User: This site on an actinomycete glutaredoxin domain-containing protein mixes exposed hydrophobic side chains with lysines and arginines. How does an antibody cover the greasy part while accommodating so much positive charge?

The target: MPNSSDAVVVYTRPGCPFSMKLRWKMRLARLRYTERDIWQDPDAAAYVRSVADGNETVPTVSVAGHAMVNPTLREVLSAVRRYAPGASPGH

The starting heavy and light variable domains: VH: QVQLQQSGSELVRPGASVKLSCKASGYSFAMYDFHWVKQRPGQGLEWIGTIFLDDGDAYYDEKFKNKATLTVDTSSSTAFMQLSSLTSEDSAVYFCTRFDFMDPNGKLYYYWGQGTLVTVSA VL: QAVVTQESALTTSPGETVTLTCRSSTGAITPSHLVNWVQEKPDHFFTGLIGDTTNRFPGVPARFSGSLIGHKAALTITGAQTEDESVYFCALLGSDQLVFGGGTKLTVL

Model: Every structure and outcome here is computed, so experiments might show something different. Numbering is sequential along each chain. Binder residues are marked heavy or light, and unmarked residues are the target's. Each trial is compared with the template, the best design so far.

User: The first trial swaps light Ser95 to Arg and light Leu98 to Tyr, both in CDR-L3. The serine grazes Arg27 and the leucine packs on Trp24. Which way does affinity move?

Model: Sharply upward, in the prediction, and this becomes the template. Light Tyr98 keeps Trp24, while light Arg95 only grazes Arg27. New backbone hydrogen bonds link light Pro31 to Arg23 and light Leu93 to Arg27, so the pair may seat the light chain better.

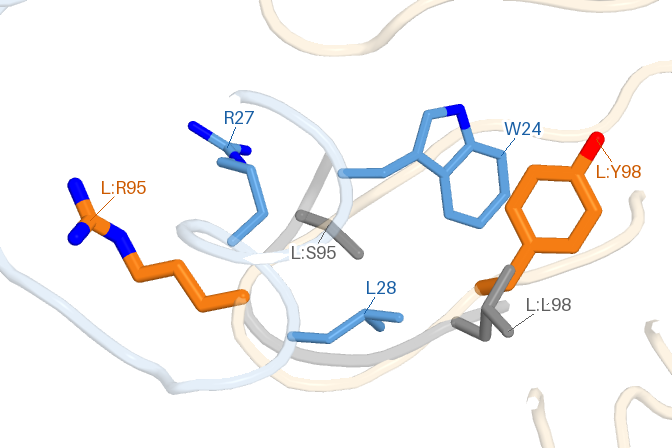
Light Ser95 to Arg and Leu98 to Tyr near Trp24, Arg27 and Leu28, with old side chains gray, new ones orange and target residues blue. These views use one predicted model apiece and draw its polar contacts as dashes; the description keeps to bonds found in a majority of the models.

User: Rate heavy His35 to Val, Thr50 to Pro and Pro104 to Leu. The first two rest on Trp24 and Leu28 respectively, and the third has no steady contact.

Model: Very harmful, most likely. Heavy Pro50 keeps Leu28 and heavy Leu104 reaches Met20, but heavy Val35 loses Trp24 and the pose shifts. Valine may be too short, and proline may distort its strand.

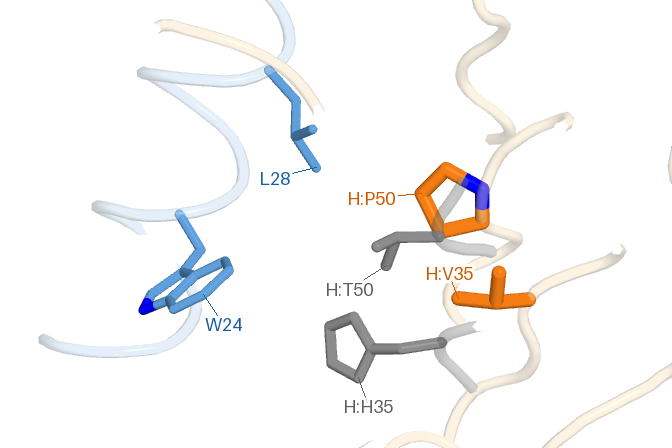
Heavy Thr50 to Pro and His35 to Val beside Trp24 and Leu28.

User: Heavy Asp55 pairs with Lys25, heavy Pro104 has no steady partner, and light Tyr98 lies on Trp24. Is binding worse or better with Gln, Tyr and Met, respectively?

Model: Much worse, as modelled. No reliable pose emerges, so contacts can't explain it, though losing the acid opposite Lys25 is a plausible cost.

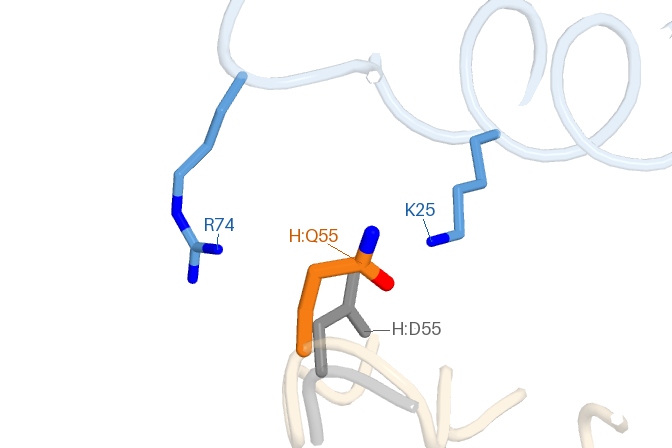
Heavy Asp55 to Gln near Lys25 and Arg74, overlaid on the earlier pose.

User: Light Asp52 brushes Pro14, Gly15, Met20 and Arg23. Light Asp96 salt-bridges Arg30 and bonds backbone to backbone with Arg27. Do light Asp52 to His and Asp96 to Ser do anything?

Model: Yes, they weaken predicted binding. Light His52 packs on Met20, and light Ser96 keeps the backbone bond without the salt bridge. Light Pro31 and Leu34 both lose Arg23, which may contribute.

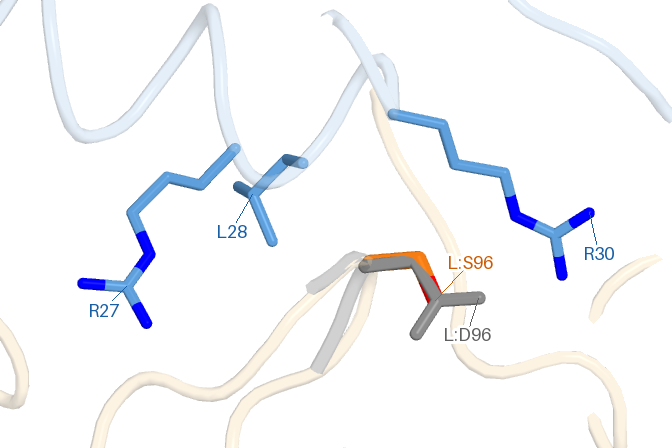
Light Asp96 to Ser beside Arg27, Leu28 and Arg30.

User: Heavy Tyr59 covers Leu28 and Ala29, light Pro31's backbone bonds to Arg23, and light Leu34 touches Arg23 and Trp24. With Arg, Ile and Phe, respectively, is binding less or more avid?

Model: Far less avid, by prediction, with no dependable pose to inspect. Charge against a hydrophobic patch or crowding near Trp24 could be responsible.

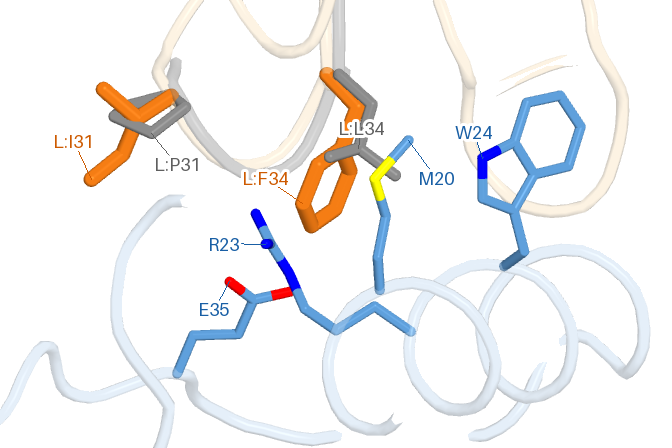
Light Leu34 to Phe and Pro31 to Ile near Met20, Arg23, Trp24 and Glu35, overlaid on the earlier pose.

User: Next come heavy Pro104 to Gly, light Ser32 to Arg and light Asp96 to Gly. The proline is free, the serine hydrogen-bonds to Arg27 and touches Glu35, and the aspartate holds Arg27 and Arg30. Where does affinity go?

Model: Upward in the model, giving a new template. Light Arg32 packs on Tyr33 and Glu35, despite the like charge of Arg27 nearby. Light Gly96 keeps only the backbone bond, heavy Gly104 stays free, and light Arg95 gains packing on the target's Arg32. The added packing may outweigh the lost salt bridge.

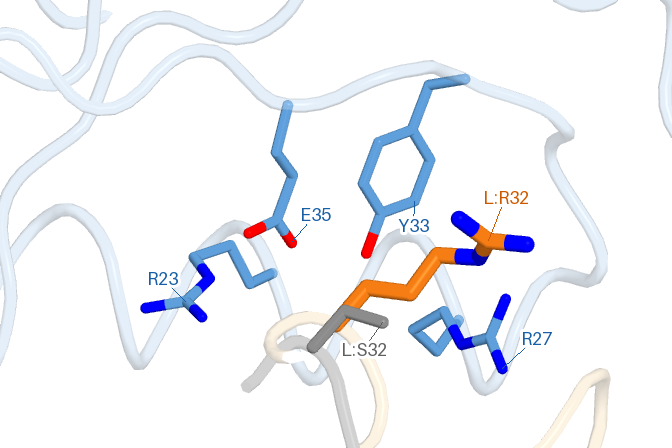
Light Ser32 to Arg among Arg23, Arg27, Tyr33 and Glu35.

User: Rate light Arg95 to Ala, Gly96 to Asp and Tyr98 to Ile. These currently engage Arg30's backbone and Arg32, Arg27's backbone, and Trp24, respectively.

Model: Severely harmful, the prediction says. Light Ile98 keeps Trp24 and light Asp96 regains the Arg30 salt bridge, but its backbone bond goes and light Ala95 makes only glancing contact. Those lost anchors probably matter more than the ion pair.

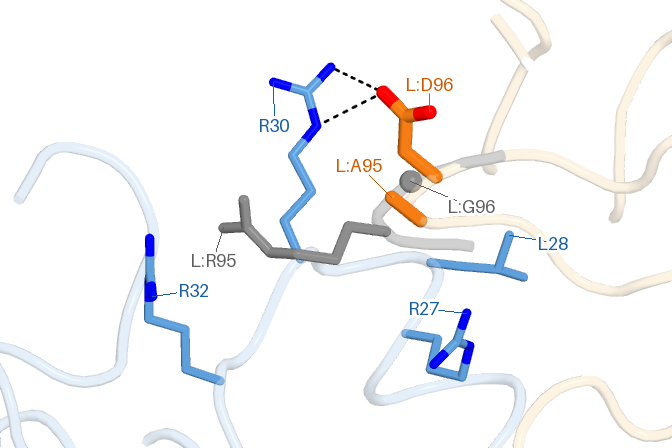
Light Arg95 to Ala and Gly96 to Asp near Arg27, Leu28, Arg30 and Arg32.

User: Heavy His35 touches Trp24, heavy Asp55 pairs with Lys25, and heavy Asp57 skims Arg74. Worse or better with Leu, Tyr and Tyr, respectively?

Model: Far worse, as computed. The pose shifts, with heavy Leu35 still on Trp24, heavy Tyr55 on Leu77 and heavy Tyr57 free. Heavy Asp54 also loses Lys21, suggesting that the rings disrupt CDR-H2's pairing with the lysines.

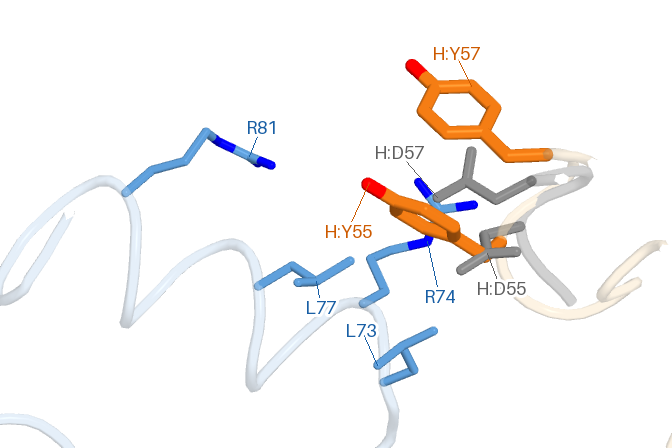
Heavy Asp55 to Tyr and Asp57 to Tyr near Leu73, Arg74, Leu77 and Arg81, with the old binder laid onto the new pose.

User: Do heavy Ala30 to Arg, heavy Tyr59 to Leu and light Asp52 to Thr change anything? The alanine is free, the tyrosine covers Leu28 and Ala29, and the aspartate now bonds to Arg23 and Gly15's backbone.

Model: Yes, predicted binding weakens greatly. In a shifted pose, heavy Leu59 adds Lys25 and Leu73, but heavy Arg30 and light Thr52 hold nothing, and CDR-H3 loses packing on Pro17 and Met20. The missing acid may have secured that end of the site.

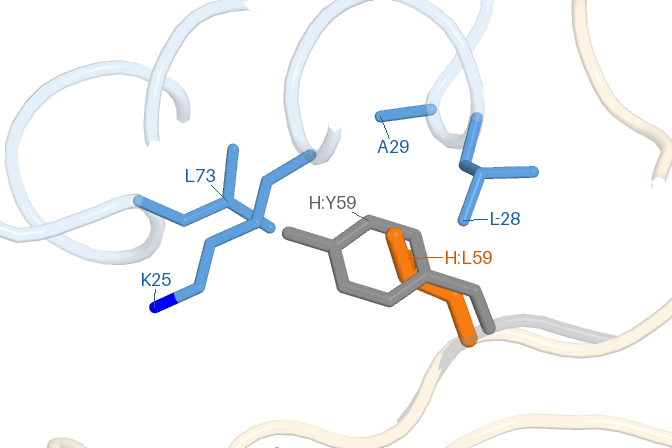
Heavy Tyr59 to Leu near Lys25, Leu28, Ala29 and Leu73, with the old binder laid onto the new pose.

User: Heavy Asp54 bridges Lys21 and Lys25, and heavy Gly106 grazes Pro17. Less or more avid with Phe and His, respectively?

Model: Less avid, the model suggests. Heavy Phe54 merely brushes Lys21, and heavy His106 has no stable contact. Losing both salt bridges is the likely cost.

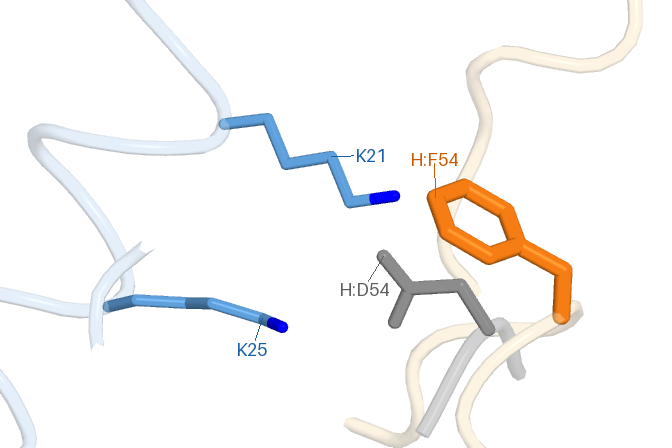
Heavy Asp54 to Phe beside Lys21 and Lys25.

User: Which way does affinity move with heavy Asp54 to Gln, heavy Phe99 to Lys and light Arg32 to Tyr? They currently meet the two lysines, Met20 and Trp24, and Tyr33 and Glu35, respectively.

Model: Downward, in the prediction. Heavy Gln54 hydrogen-bonds to Lys25, heavy Lys99 keeps only Trp24, and light Tyr32 loses Tyr33 while its backbone bonds to Arg27. Removing an acid and adding a base probably suits this positive surface poorly.

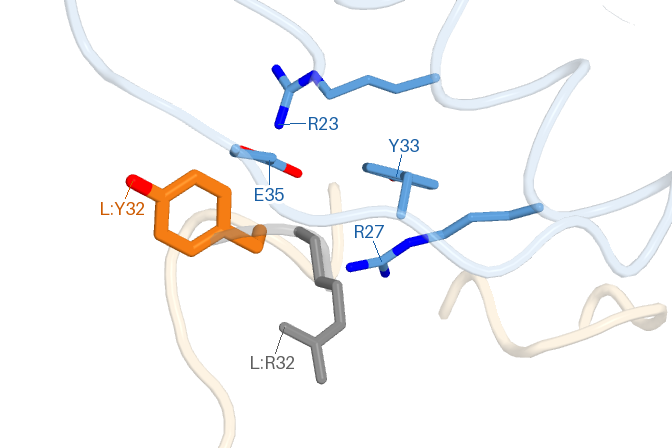
Light Arg32 to Tyr among Arg23, Arg27, Tyr33 and Glu35.

User: Rate heavy Asp55 to Tyr with light Gly96 to Gln, where the old residues hold Lys25 and Arg27's backbone.

Model: Very harmful, most likely. The pose shifts and both links vanish, leaving heavy Tyr55 brushing Leu73 and Arg74 and light Gln96 brushing Arg30. Either loss could be responsible.

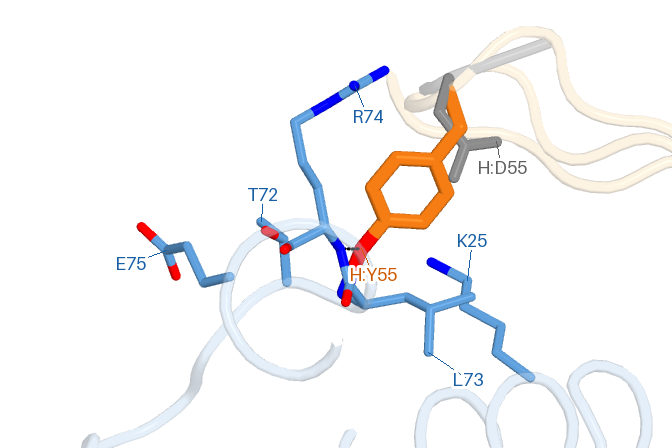
Heavy Asp55 to Tyr near Lys25, Leu73 and Arg74, with the old binder laid onto the new pose.

User: Heavy Thr50 touches Leu28, heavy Phe52 touches Lys25 and Leu28, and light Tyr98 touches Trp24. Worse or better with Val, Tyr and Val, respectively?

Model: Neither, as modelled, so the template stays. Heavy Val50 eases off Leu28, heavy Tyr52 packs on both lysines, and light Val98 keeps Trp24. Heavy Asp57 takes over a Lys25 salt bridge from heavy Asp54, so gains and losses may cancel.

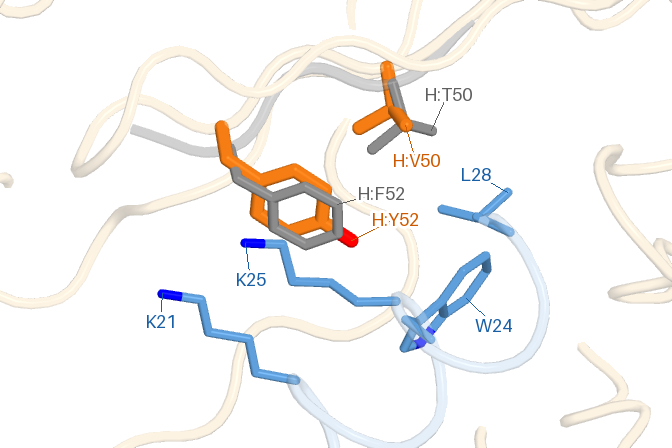
Heavy Phe52 to Tyr and Thr50 to Val near Lys21, Trp24, Lys25 and Leu28.

User: Do heavy Asp103 to Ala and light Gly96 to Ser do anything? The aspartate is free, and the glycine bonds to Arg27's backbone.

Model: Not really. They are predicted to be about neutral, and neither is kept. Heavy Ala103 stays free, and light Ser96 preserves the bond while touching Arg30, apparently small enough to fit.

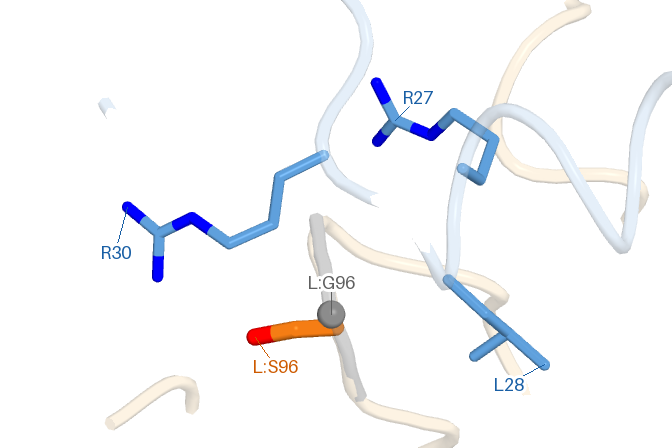
Light Gly96 to Ser beside Arg27, Leu28 and Arg30.

User: Heavy Tyr32 skims Lys21, heavy Asp33 has no steady contact, and heavy Asp57 skims Arg74. Less or more avid with Ser, Ser and Glu, respectively?

Model: More avid, by prediction, and this becomes the template. Neither serine has a steady contact, heavy Glu57 still only skims Arg74, and heavy Phe99 loses Met20. The contacts don't explain the gain.

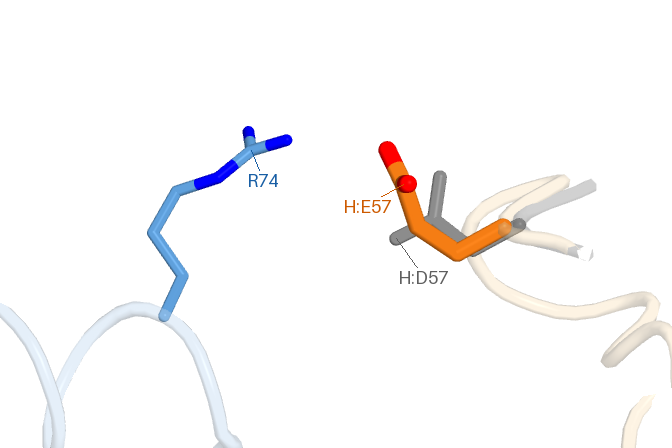
Heavy Asp57 to Glu near Arg74.

User: Where does affinity go with heavy Met31 to Val, Glu57 to Asp and Lys107 to Pro? These lightly touch Lys21, Arg74 and Pro17, respectively.

Model: Downward, as computed, although heavy Val31 packs on Lys21 and heavy Asp57 salt-bridges Lys25. Heavy Pro107 is free, and heavy Thr50 loses Leu28. That loss or a stiffened CDR-H3 might be the cause.

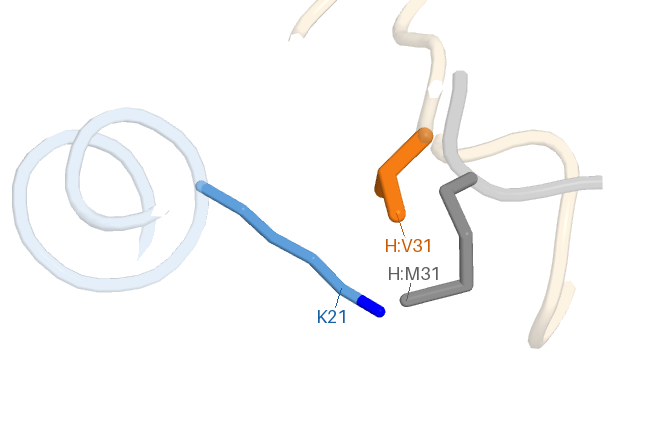
Heavy Met31 to Val beside Lys21.

User: Rate heavy Phe52 to Leu, heavy Asp54 to Glu and light Arg32 to Asn. The phenylalanine now spans Lys21, Trp24, Lys25 and Leu28, the aspartate bridges both lysines, and the arginine packs on Arg27, Tyr33 and Glu35.

Model: Strongly harmful, the model says. Heavy Leu52 and Glu54 each keep only Lys25, and light Asn32 loses Tyr33, though its backbone bonds to Arg27. Reduced coverage at all three positions probably adds up.

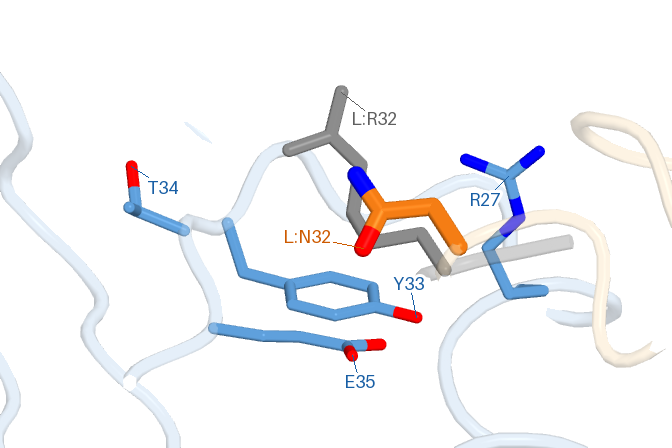
Light Arg32 to Asn near Arg27, Tyr33, Thr34 and Glu35.

User: Worse or better with heavy Phe52 to Ile and light Tyr98 to Gln? The former spans that same helical stretch, and the latter rests on Trp24.

Model: Worse, in the prediction. Light Gln98 keeps Trp24, but heavy Ile52 reaches only Lys25, and heavy Asp55 loses its salt bridge. A flat ring seems to cover this helix better than a branched chain.

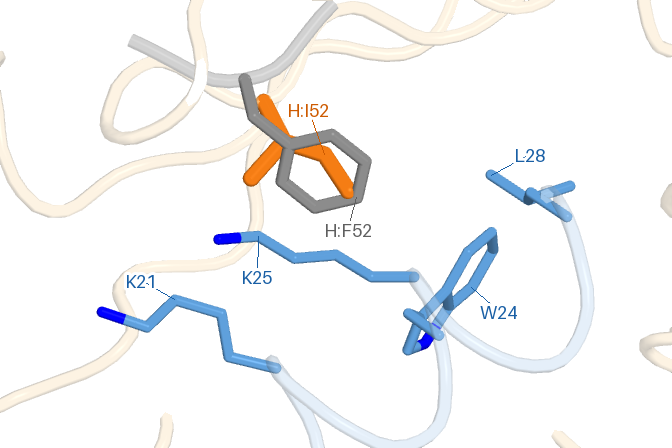
Heavy Phe52 to Ile beside Lys21, Trp24, Lys25 and Leu28.

User: Which design is best overall, and what does this target want?

Model: The best carries heavy Ser32, Ser33, Glu57 and Gly104 with light Arg32, Arg95, Gly96 and Tyr98, and is predicted to bind far better than the start.

Its sequences: VH: QVQLQQSGSELVRPGASVKLSCKASGYSFAMSSFHWVKQRPGQGLEWIGTIFLDDGEAYYDEKFKNKATLTVDTSSSTAFMQLSSLTSEDSAVYFCTRFDFMDGNGKLYYYWGQGTLVTVSA VL: QAVVTQESALTTSPGETVTLTCRSSTGAITPRHLVNWVQEKPDHFFTGLIGDTTNRFPGVPARFSGSLIGHKAALTITGAQTEDESVYFCALLGRGQYVFGGGTKLTVL

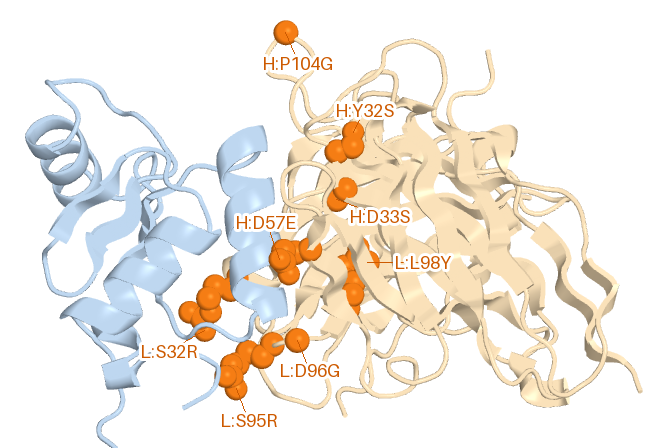
The final complex, with the target pale blue, the binder pale orange and changed side chains as orange spheres.

The predictions favor ring and aliphatic packing around Trp24 and Leu28, from heavy His35, Trp47, Phe52, Tyr59 and Phe99 and light Leu34, Leu93 and Tyr98. Heavy position 52 appears to need an aromatic, while light 98 can tolerate valine. Heavy Phe101 and Leu108 cover Met20.

Around that core, they favor short acids at heavy 54 and 55 for Lys21 and Lys25, and at light 52 for Arg23. Arginines at light 32 and 95 seem useful for packing despite nearby positive charge, and a small residue at light 96 suits the backbone bond to Arg27.

They disfavor replacing those acids with neutral or bulky groups, shrinking the heavy 52 ring, and adding salt bridges at the expense of packing or backbone bonds. Since every trial combines swaps, each single-position preference remains an inference.